# Mutating a minibinder against a DUF1905 domain-containing protein

The target is a DUF1905 domain-containing protein.

Target sequence: MPEFHAEVRTEARANPFIELPEAMVLALGAGKRPPLKTTINGVPYRTRVAVYGGKYYLGLRQDVVKATGAVPGSTARISLELDEAPREVEVPADLARALAATPDAKAAFDGLAFTHRKEYVRWVEEAKRLETRRTRIARMVVMLQQGVKTPG

Starting binder: NEDDIDMDMEDEKEYKKKHPELVREAREQIARVADVDPEEDPEMYFVFLLMALKKVLRARRKRNQ

Computed backbone of the complex, before any changes:
Amino acid sequence: MPEFHAEVRTEARANPFIELPEAMVLALGAGKRPPLKTTINGVPYRTRVAVYGGKYYLGLRQDVVKATGAVPGSTARISLELDEAPREVEVPADLARALAATPDAKAAFDGLAFTHRKEYVRWVEEAKRLETRRTRIARMVVMLQQGVKTPG
Amino acid sequence: NEDDIDMDMEDEKEYKKKHPELVREAREQIARVADVDPEEDPEMYFVFLLMALKKVLRARRKRNQ
């Protein structure tokens, strides 16, 4: 796993960030916003790539800054690898089975942003009656096949 | 200096009250060129807001030259 060095930057008094080389992000093979297991000055940190204006960024929470010493203006030693563990949305078993049975819907769901995946799961789970829940699951599969990113 | 925005996330609410049109333009910029989830990563969204505000202020300055 190659390491690189990058300047720790900030805007005003926001949390610090690091710009990631595009080639390193794309080489992970998981698109433009992969979930990452990183090390920063040897300290592990899990996060997701953020994109602005065609550039790729890694944000540093204040607890990470304290643990790593990666303060604005310093140079940090960084390694990146893909975080293959699912960590964003717990999908209930009945919904998971429906998605697995419909590969194009599953692919569409997995390609959604975290918030959109969370909205769909919440919409299914908010159904109080089993009949309504089953109907929402069936509708979700159709909406995903149609490229609809949210239930509402 | 017009490009110097000295605020953190706690200051954003007051800045929006004073400069609602700048914040709206900056949010539109983010919507066009950013991929970040403000509910998942509000801190990085705020960094992008500051970057976008700088661009908006620079564009307004150039129009006045």

All structures and outcomes here are computed predictions, and none has been tested by experiment.

## Asp11Gln/Phe46Met

The binder's Asp11, in helix 1, forms a salt bridge with target Arg13, while Phe46, in helix 3, rests against target Ala14. The modelled interface deteriorates sharply. Gln11 offers the arginine only a neutral hydrogen bond, Met46 hardly reaches the alanine, and binder Asp8 stops packing on the arginine. Lost charge pairing and looser packing may both contribute, and the starting sequence remains the working design.

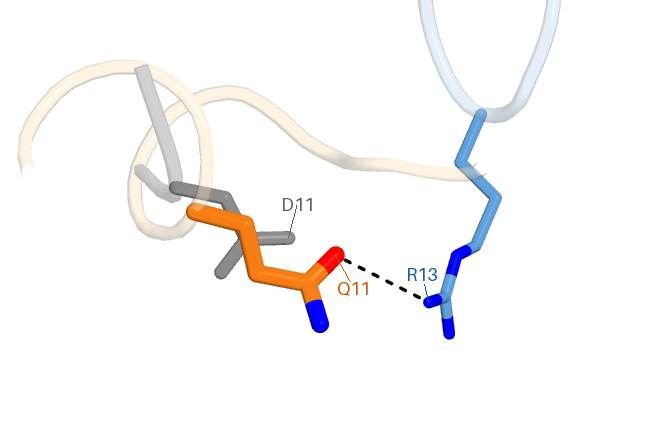
Asp11Gln beside target Arg13, with the old side chain gray, the new one orange and target residues blue, as in all close-ups. Throughout, dashed lines are the polar contacts of just the one model drawn; the text goes by what most predictions agree on, which may be fewer bonds.

## Phe46Met/Phe48Leu

Phe46 covers target Ala14, and nearby Phe48 lies against target Ala50, Val51, Tyr52 and Tyr57. Replacing both rings is predicted to weaken binding greatly. No reliable binding mode emerges, possibly because the non-aromatic replacements cannot cover the same hydrophobic surface.

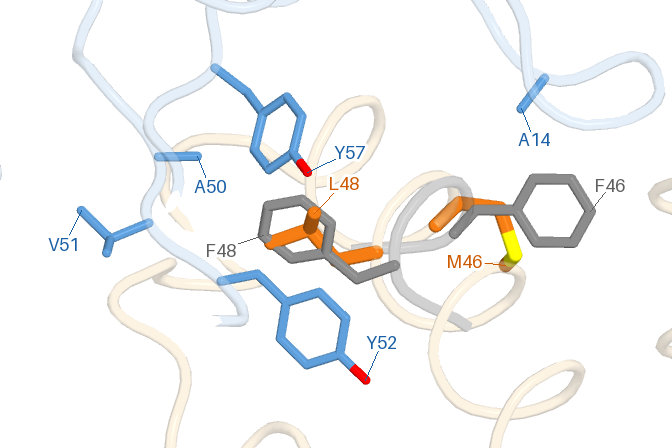
Phe46Met and Phe48Leu with target Ala14, Ala50, Val51, Tyr52 and Tyr57.

## Val47Arg/Phe48Val

In helix 3, Val47 touches target Phe17 and Phe48 sits by the target's tyrosines. This mutant is far inferior by the score, and its position on the target is uncertain. It plausibly suffers both from a charge in a nonpolar site and from the gap left by the ring.

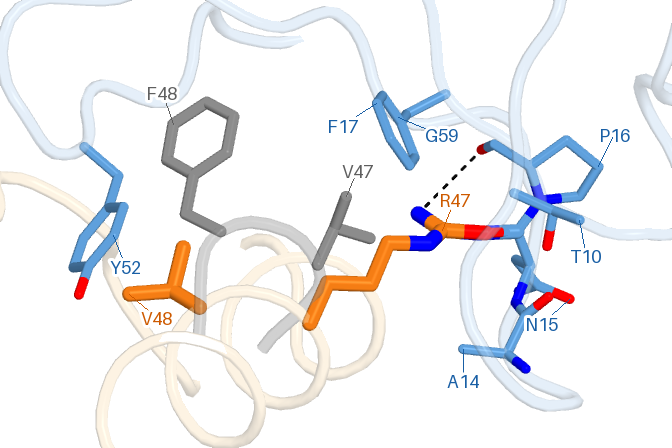
Val47Arg and Phe48Val near target residues including Phe17 and Tyr52.

## Phe48Pro/Lys54Arg

The ring of Phe48 is again replaced, along with Lys54, which pairs with target Glu11. The pair is expected to reduce affinity severely, and no dependable complex is predicted. Arginine preserves the charge, so suspicion falls on proline, which removes the aromatic surface and tends to disrupt helices.

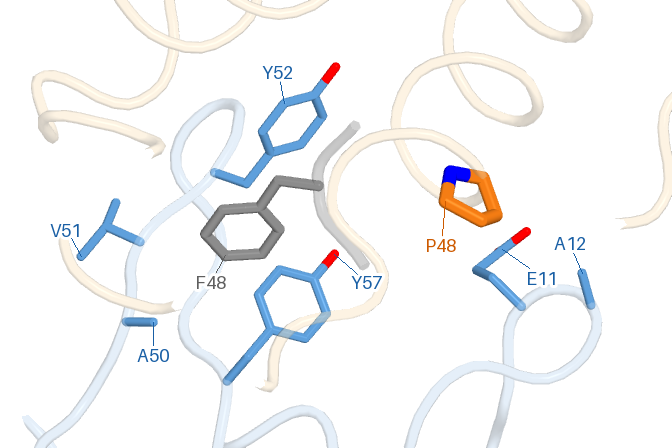
Phe48Pro, laid onto the earlier design's pose, with target Ala50, Val51, Tyr52 and Tyr57.

## Asp6Tyr/Val36Glu/Ala52Leu

Loop residues Asp6 and Val36 respectively form a salt bridge with target Arg13 and pack on target Ala50. In helix 3, Ala52 has a backbone hydrogen bond to target Tyr52. Predicted binding weakens drastically, leaving no trustworthy pose. A lost ion pair, an acid facing nonpolar surface and crowding near the tyrosine are all possible causes.

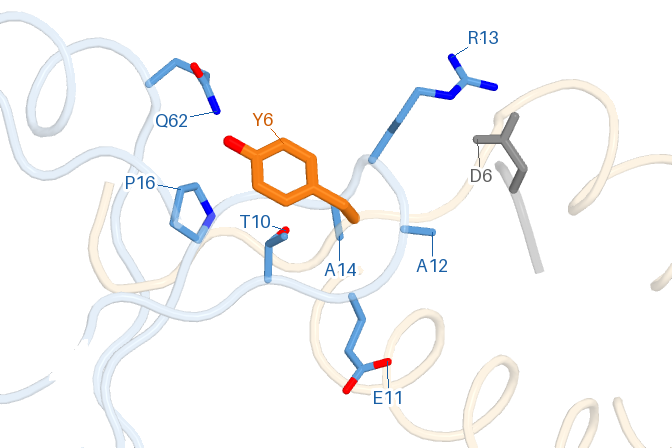
Asp6Tyr, laid onto the earlier design's pose, near target Ala12, Arg13 and Ala14.

## Ala34Trp/Asp35Val/Glu40Ile

All three lie in the loop after helix 2. Ala34 touches target Tyr52, Asp35 pairs with target Arg33 and bonds to the backbone of target Val51, and Glu40 grazes target Arg48. The mutant proves much inferior by the score and cannot be placed with confidence. Tryptophan may be too bulky here, and valine cannot form a salt bridge.

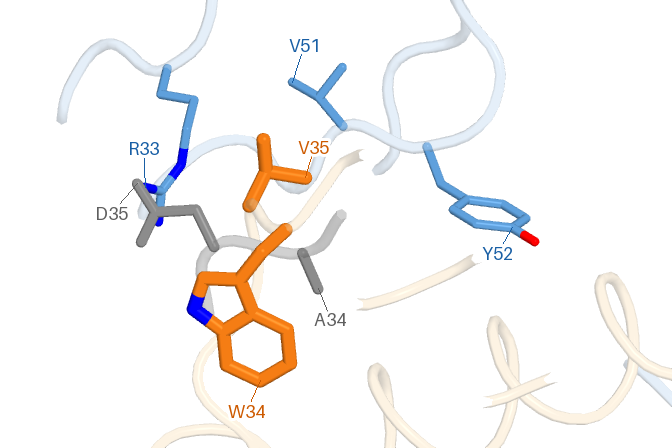
Ala34Trp and Asp35Val with target Arg33, Val51 and Tyr52.

## Asp35Ser/Leu50Arg

Asp35 supplies the charge opposite target Arg33, and Leu50, in helix 3, leans on target Glu11. A large reduction in affinity is expected, with no convincing pose. Although arginine might in principle pair with that glutamate, nothing suggests that it offsets the loss of the loop's acid.

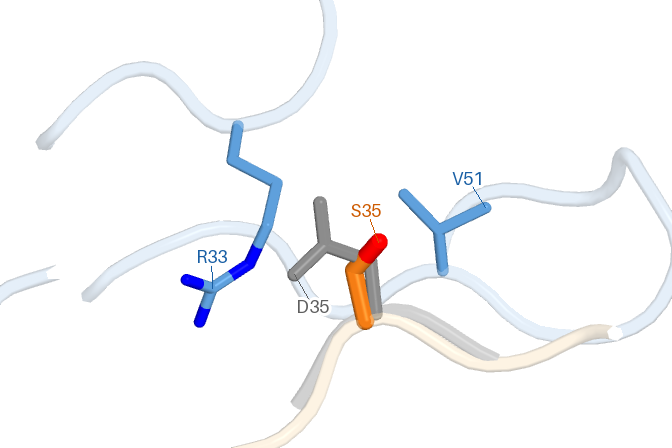
Asp35Ser, laid onto the earlier design's pose, with target Arg33 and Val51.

## Val33Ala/Ala34Gly/Glu40Ala

Val33 ends helix 2 against target Tyr52 and Gly53, Ala34 also meets that tyrosine, and Glu40 only brushes target Arg48. The modelled interface deteriorates. Ala33 keeps the backbone hydrogen bond to the glycine but packs less, Gly34 scarcely touches the target, and Ala40 loses touch. Binder Ala52 also loses its hydrogen bond. Smaller side chains probably loosen the fit around the tyrosine.

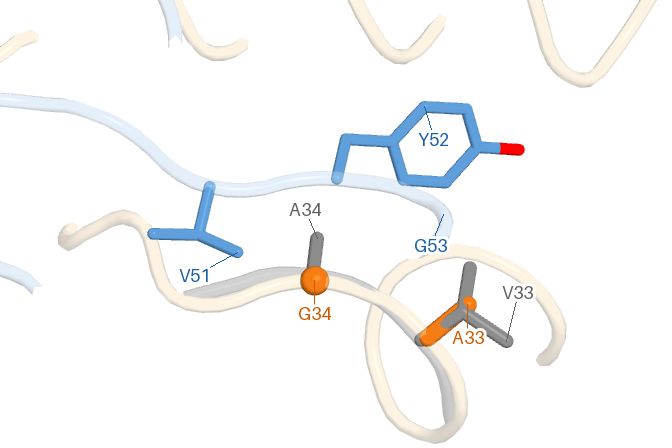
Val33Ala and Ala34Gly with target Val51, Tyr52 and Gly53.

## Ala34Val/Glu43Ile/Phe48Leu

Ala34 and Phe48 both contact target Tyr52, while Glu43, in helix 3, lies against target Asn15. These mutations are predicted to weaken binding substantially, and the binder finds no reliable position. Loss of the ring at 48 is a recurring suspect, though isoleucine may also suit the polar asparagine poorly.

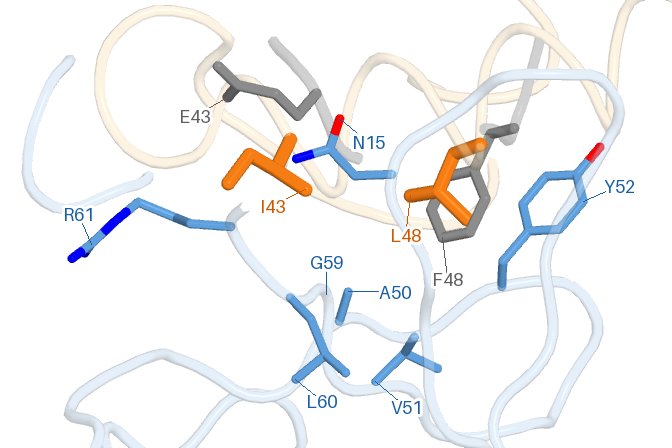
Glu43Ile and Phe48Leu near target residues including Asn15, Ala50, Val51 and Tyr52.

## Asp6Asn/His19Asn/Val33Glu

Asp6 pairs with target Arg13, loop residue His19 has no lasting target contact, and Val33 meets target Tyr52 and Gly53. Expected affinity is essentially unchanged, so the working design stays. Asn6 hydrogen-bonds to the arginine, Asn19 remains off the interface, and Glu33 retains the tyrosine packing and the backbone bond to the glycine. Binder Ala52 loses its hydrogen bond. Position 33 seems tolerant, perhaps because part of its job belongs to the backbone.

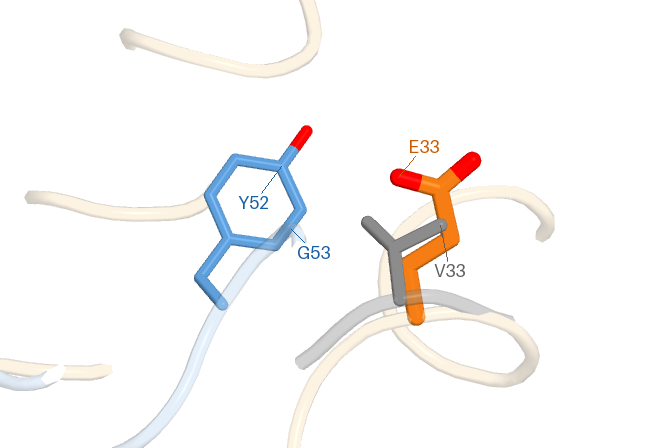
Val33Glu with target Tyr52 and Gly53.

## Asp8Leu/Glu39Trp/Phe48Leu

Among the binder's loop residues, Asp8 forms a salt bridge with target Arg13 and Glu39 skims target Thr115. Phe48 covers the strand around target Val51. By the score, the mutant is greatly inferior, and its pose is unresolved. Every mutant containing Phe48Leu has behaved this way, which implicates the ring without isolating it.

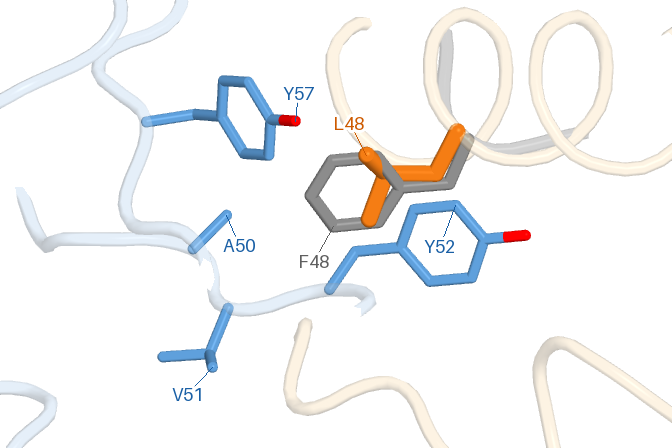
Phe48Leu with target Ala50, Val51, Tyr52 and Tyr57.

## Asp35Glu/Met51Phe

Asp35 pairs with target Arg33, and Met51, in helix 3, lies among target Glu11, Phe17, Tyr52 and Tyr57. The modelled interface improves, and this mutant becomes the working design. Glu35 moves the salt bridge to target Lys32 while keeping its backbone hydrogen bonds and its packing on the arginine. Phe51 has the same neighbors as methionine, but a ring may fit their aromatic surface better. Either mutation could be responsible.

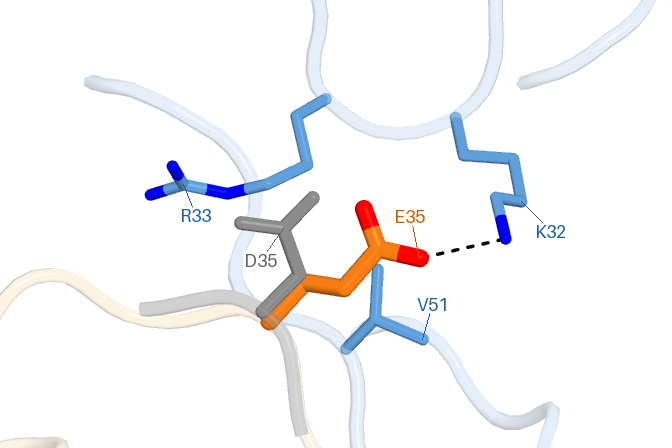
Asp35Glu with target Lys32, Arg33 and Val51.

## Asp8Asn/Asp11Glu/Ala52Ser

Asp8 and Asp11 both form salt bridges with target Arg13, and Ala52 now only grazes target Tyr52. The combination is expected to enhance affinity, and all three mutations are carried forward. Asn8 still packs on the arginine, Glu11 keeps a salt bridge, and Ser52 hydrogen-bonds to the tyrosine. The added hydroxyl may help, as may less crowding of negative charge around the arginine.

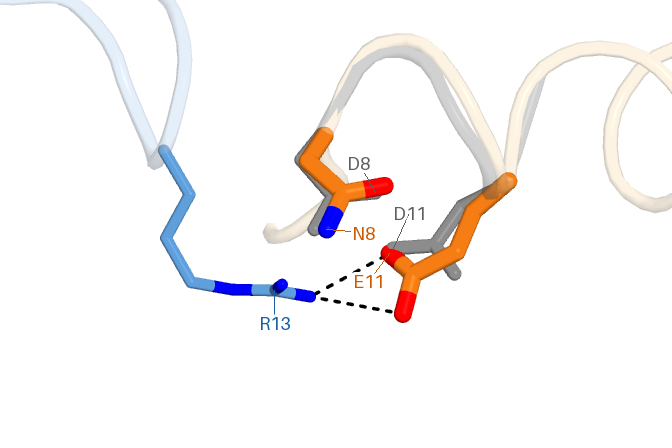
Asp8Asn and Asp11Glu beside target Arg13, with the old binder laid onto the new pose.

## Met9Leu/Gln29His

Met9, in helix 1, makes no consistent target contact, and Gln29, in helix 2, just reaches target Tyr52. Predicted binding holds level, and the pair is not adopted. Leu9 stays off the interface, His29 hydrogen-bonds to the tyrosine, and binder Ser52 and Lys55 gain contacts with it too. Additional contacts do not guarantee a better prediction.

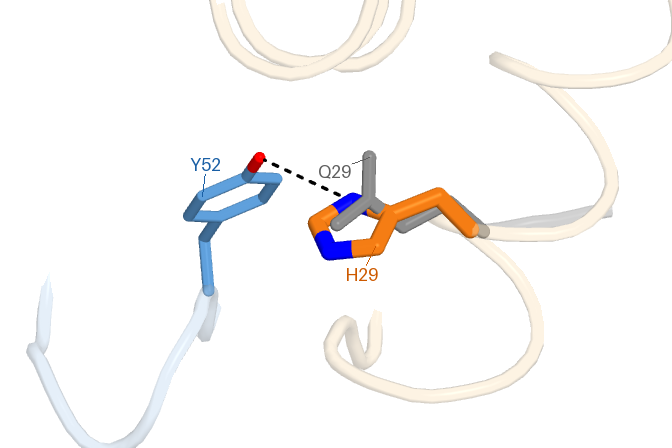
Gln29His beside target Tyr52.

## Glu39Ala/Leu50Ile

In the working design, Glu39 pairs with target Arg122 but also sits near the like-charged target Glu126. Leu50 packs on target Glu11. The mutant is comparable by the score and is set aside. Ala39 leaves the interface, perhaps giving up attraction and repulsion in similar measure, while Ile50 keeps its packing and adds target Ala12.

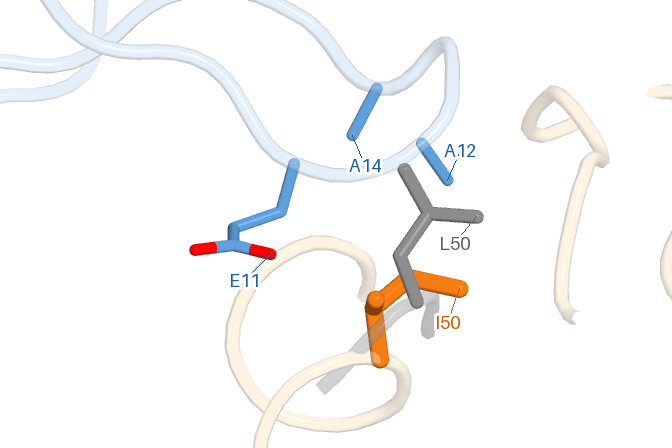
Leu50Ile with target Glu11, Ala12 and Ala14.

## Glu39Leu/Phe46Lys/Phe51Leu

Glu39 faces target Arg122, Phe46 covers target Ala14, and Phe51 sits amid the target's aromatic residues. Here the modelled interface deteriorates markedly. Leu39 merely brushes target Glu119, Lys46 loses steady contact, and Leu51 no longer reaches target Phe17 or Tyr57. Binder Met7 also loses its backbone bond to target Arg13, and Leu50 its packing. Since the previous mutant tolerated losing Glu39, the missing rings are the likelier cause.

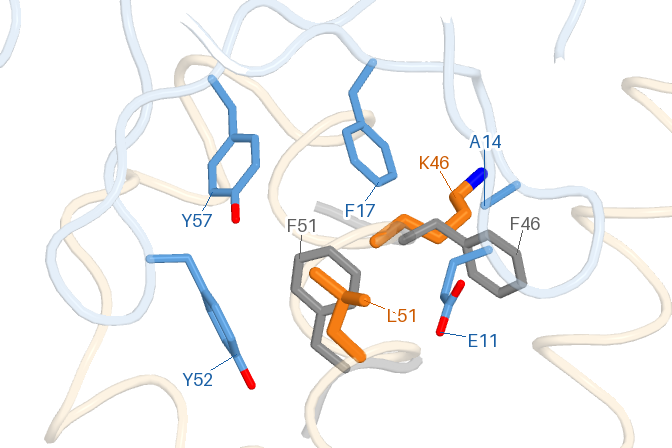
Phe46Lys and Phe51Leu with target Glu11, Ala14, Phe17, Tyr52 and Tyr57.

## Ile5Leu/Met9Leu/Gln29His

Ile5, in the N-terminal loop, lightly touches target Ala12, Met9 is off the interface, and Gln29 grazes target Tyr52. Together these mutations are predicted to strengthen binding, and they enter the working design. His29 again hydrogen-bonds to the tyrosine, while Leu5 and Leu9 engage the target no more than before. Comparison with Met9Leu/Gln29His points to Ile5Leu as the difference in this background, but its contacts do not explain why.

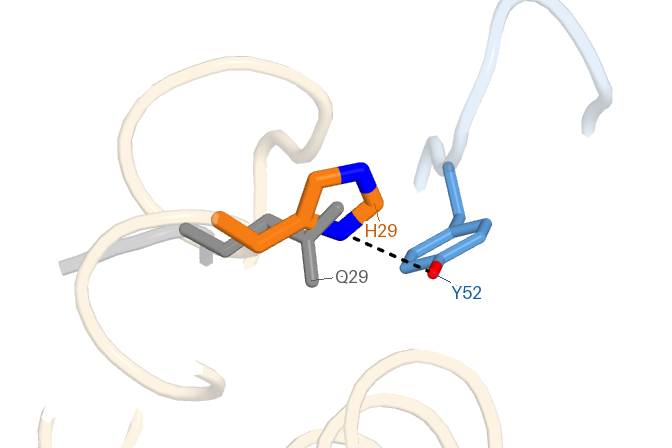
Gln29His next to target Tyr52.

## The resulting design

The best design overall carries Ile5Leu/Asp8Asn/Met9Leu/Asp11Glu/Gln29His/Asp35Glu/Met51Phe/Ala52Ser. It is far superior to the start by the score, and its interface is modelled with confidence.

Final binder: NEDDLDMNLEEEKEYKKKHPELVREAREHIARVAEVDPEEDPEMYFVFLLFSLKKVLRARRKRNQ

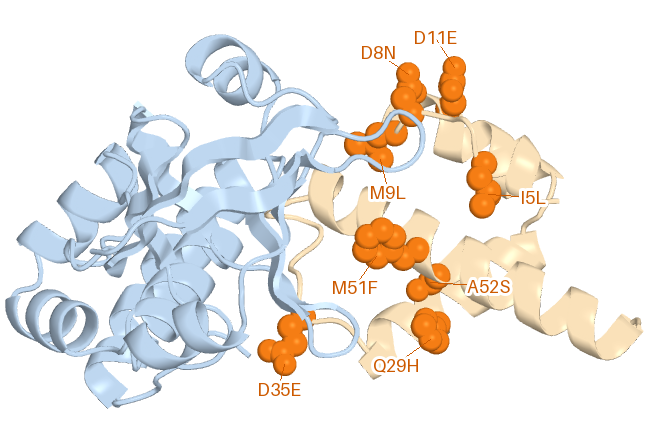
The final complex, with the target pale blue, the binder pale orange and side chains that differ from the start as orange spheres.

## What this target wants

The predictions favor a hydrophobic face on binder helix 3, with Phe48 and Phe51 against the target's strands around Phe17, Tyr52 and Tyr57. Binder Met44, Phe46 and Val47 extend that face, and position 50 accepts leucine or isoleucine.

Around it, the favored designs offer acids to the target's basic residues: binder Glu35 for target Lys32 and Arg33, and binder Asp6 and Glu11 for target Arg13. Binder Lys54 complements target Glu11. Target Tyr52 is met by binder Ala34 and by hydrogen bonds from binder His29 and Ser52. Binder positions 8, 33 and 39 appear more forgiving.

The predictions argue against replacing the rings at binder positions 46, 48 and 51 with leucine or other residues tried here, removing the acid at 11 or 35, or placing charges at 36 or 47. Because mutations always came in groups, these preferences are inferred from patterns, and the most consistent is to keep Phe48.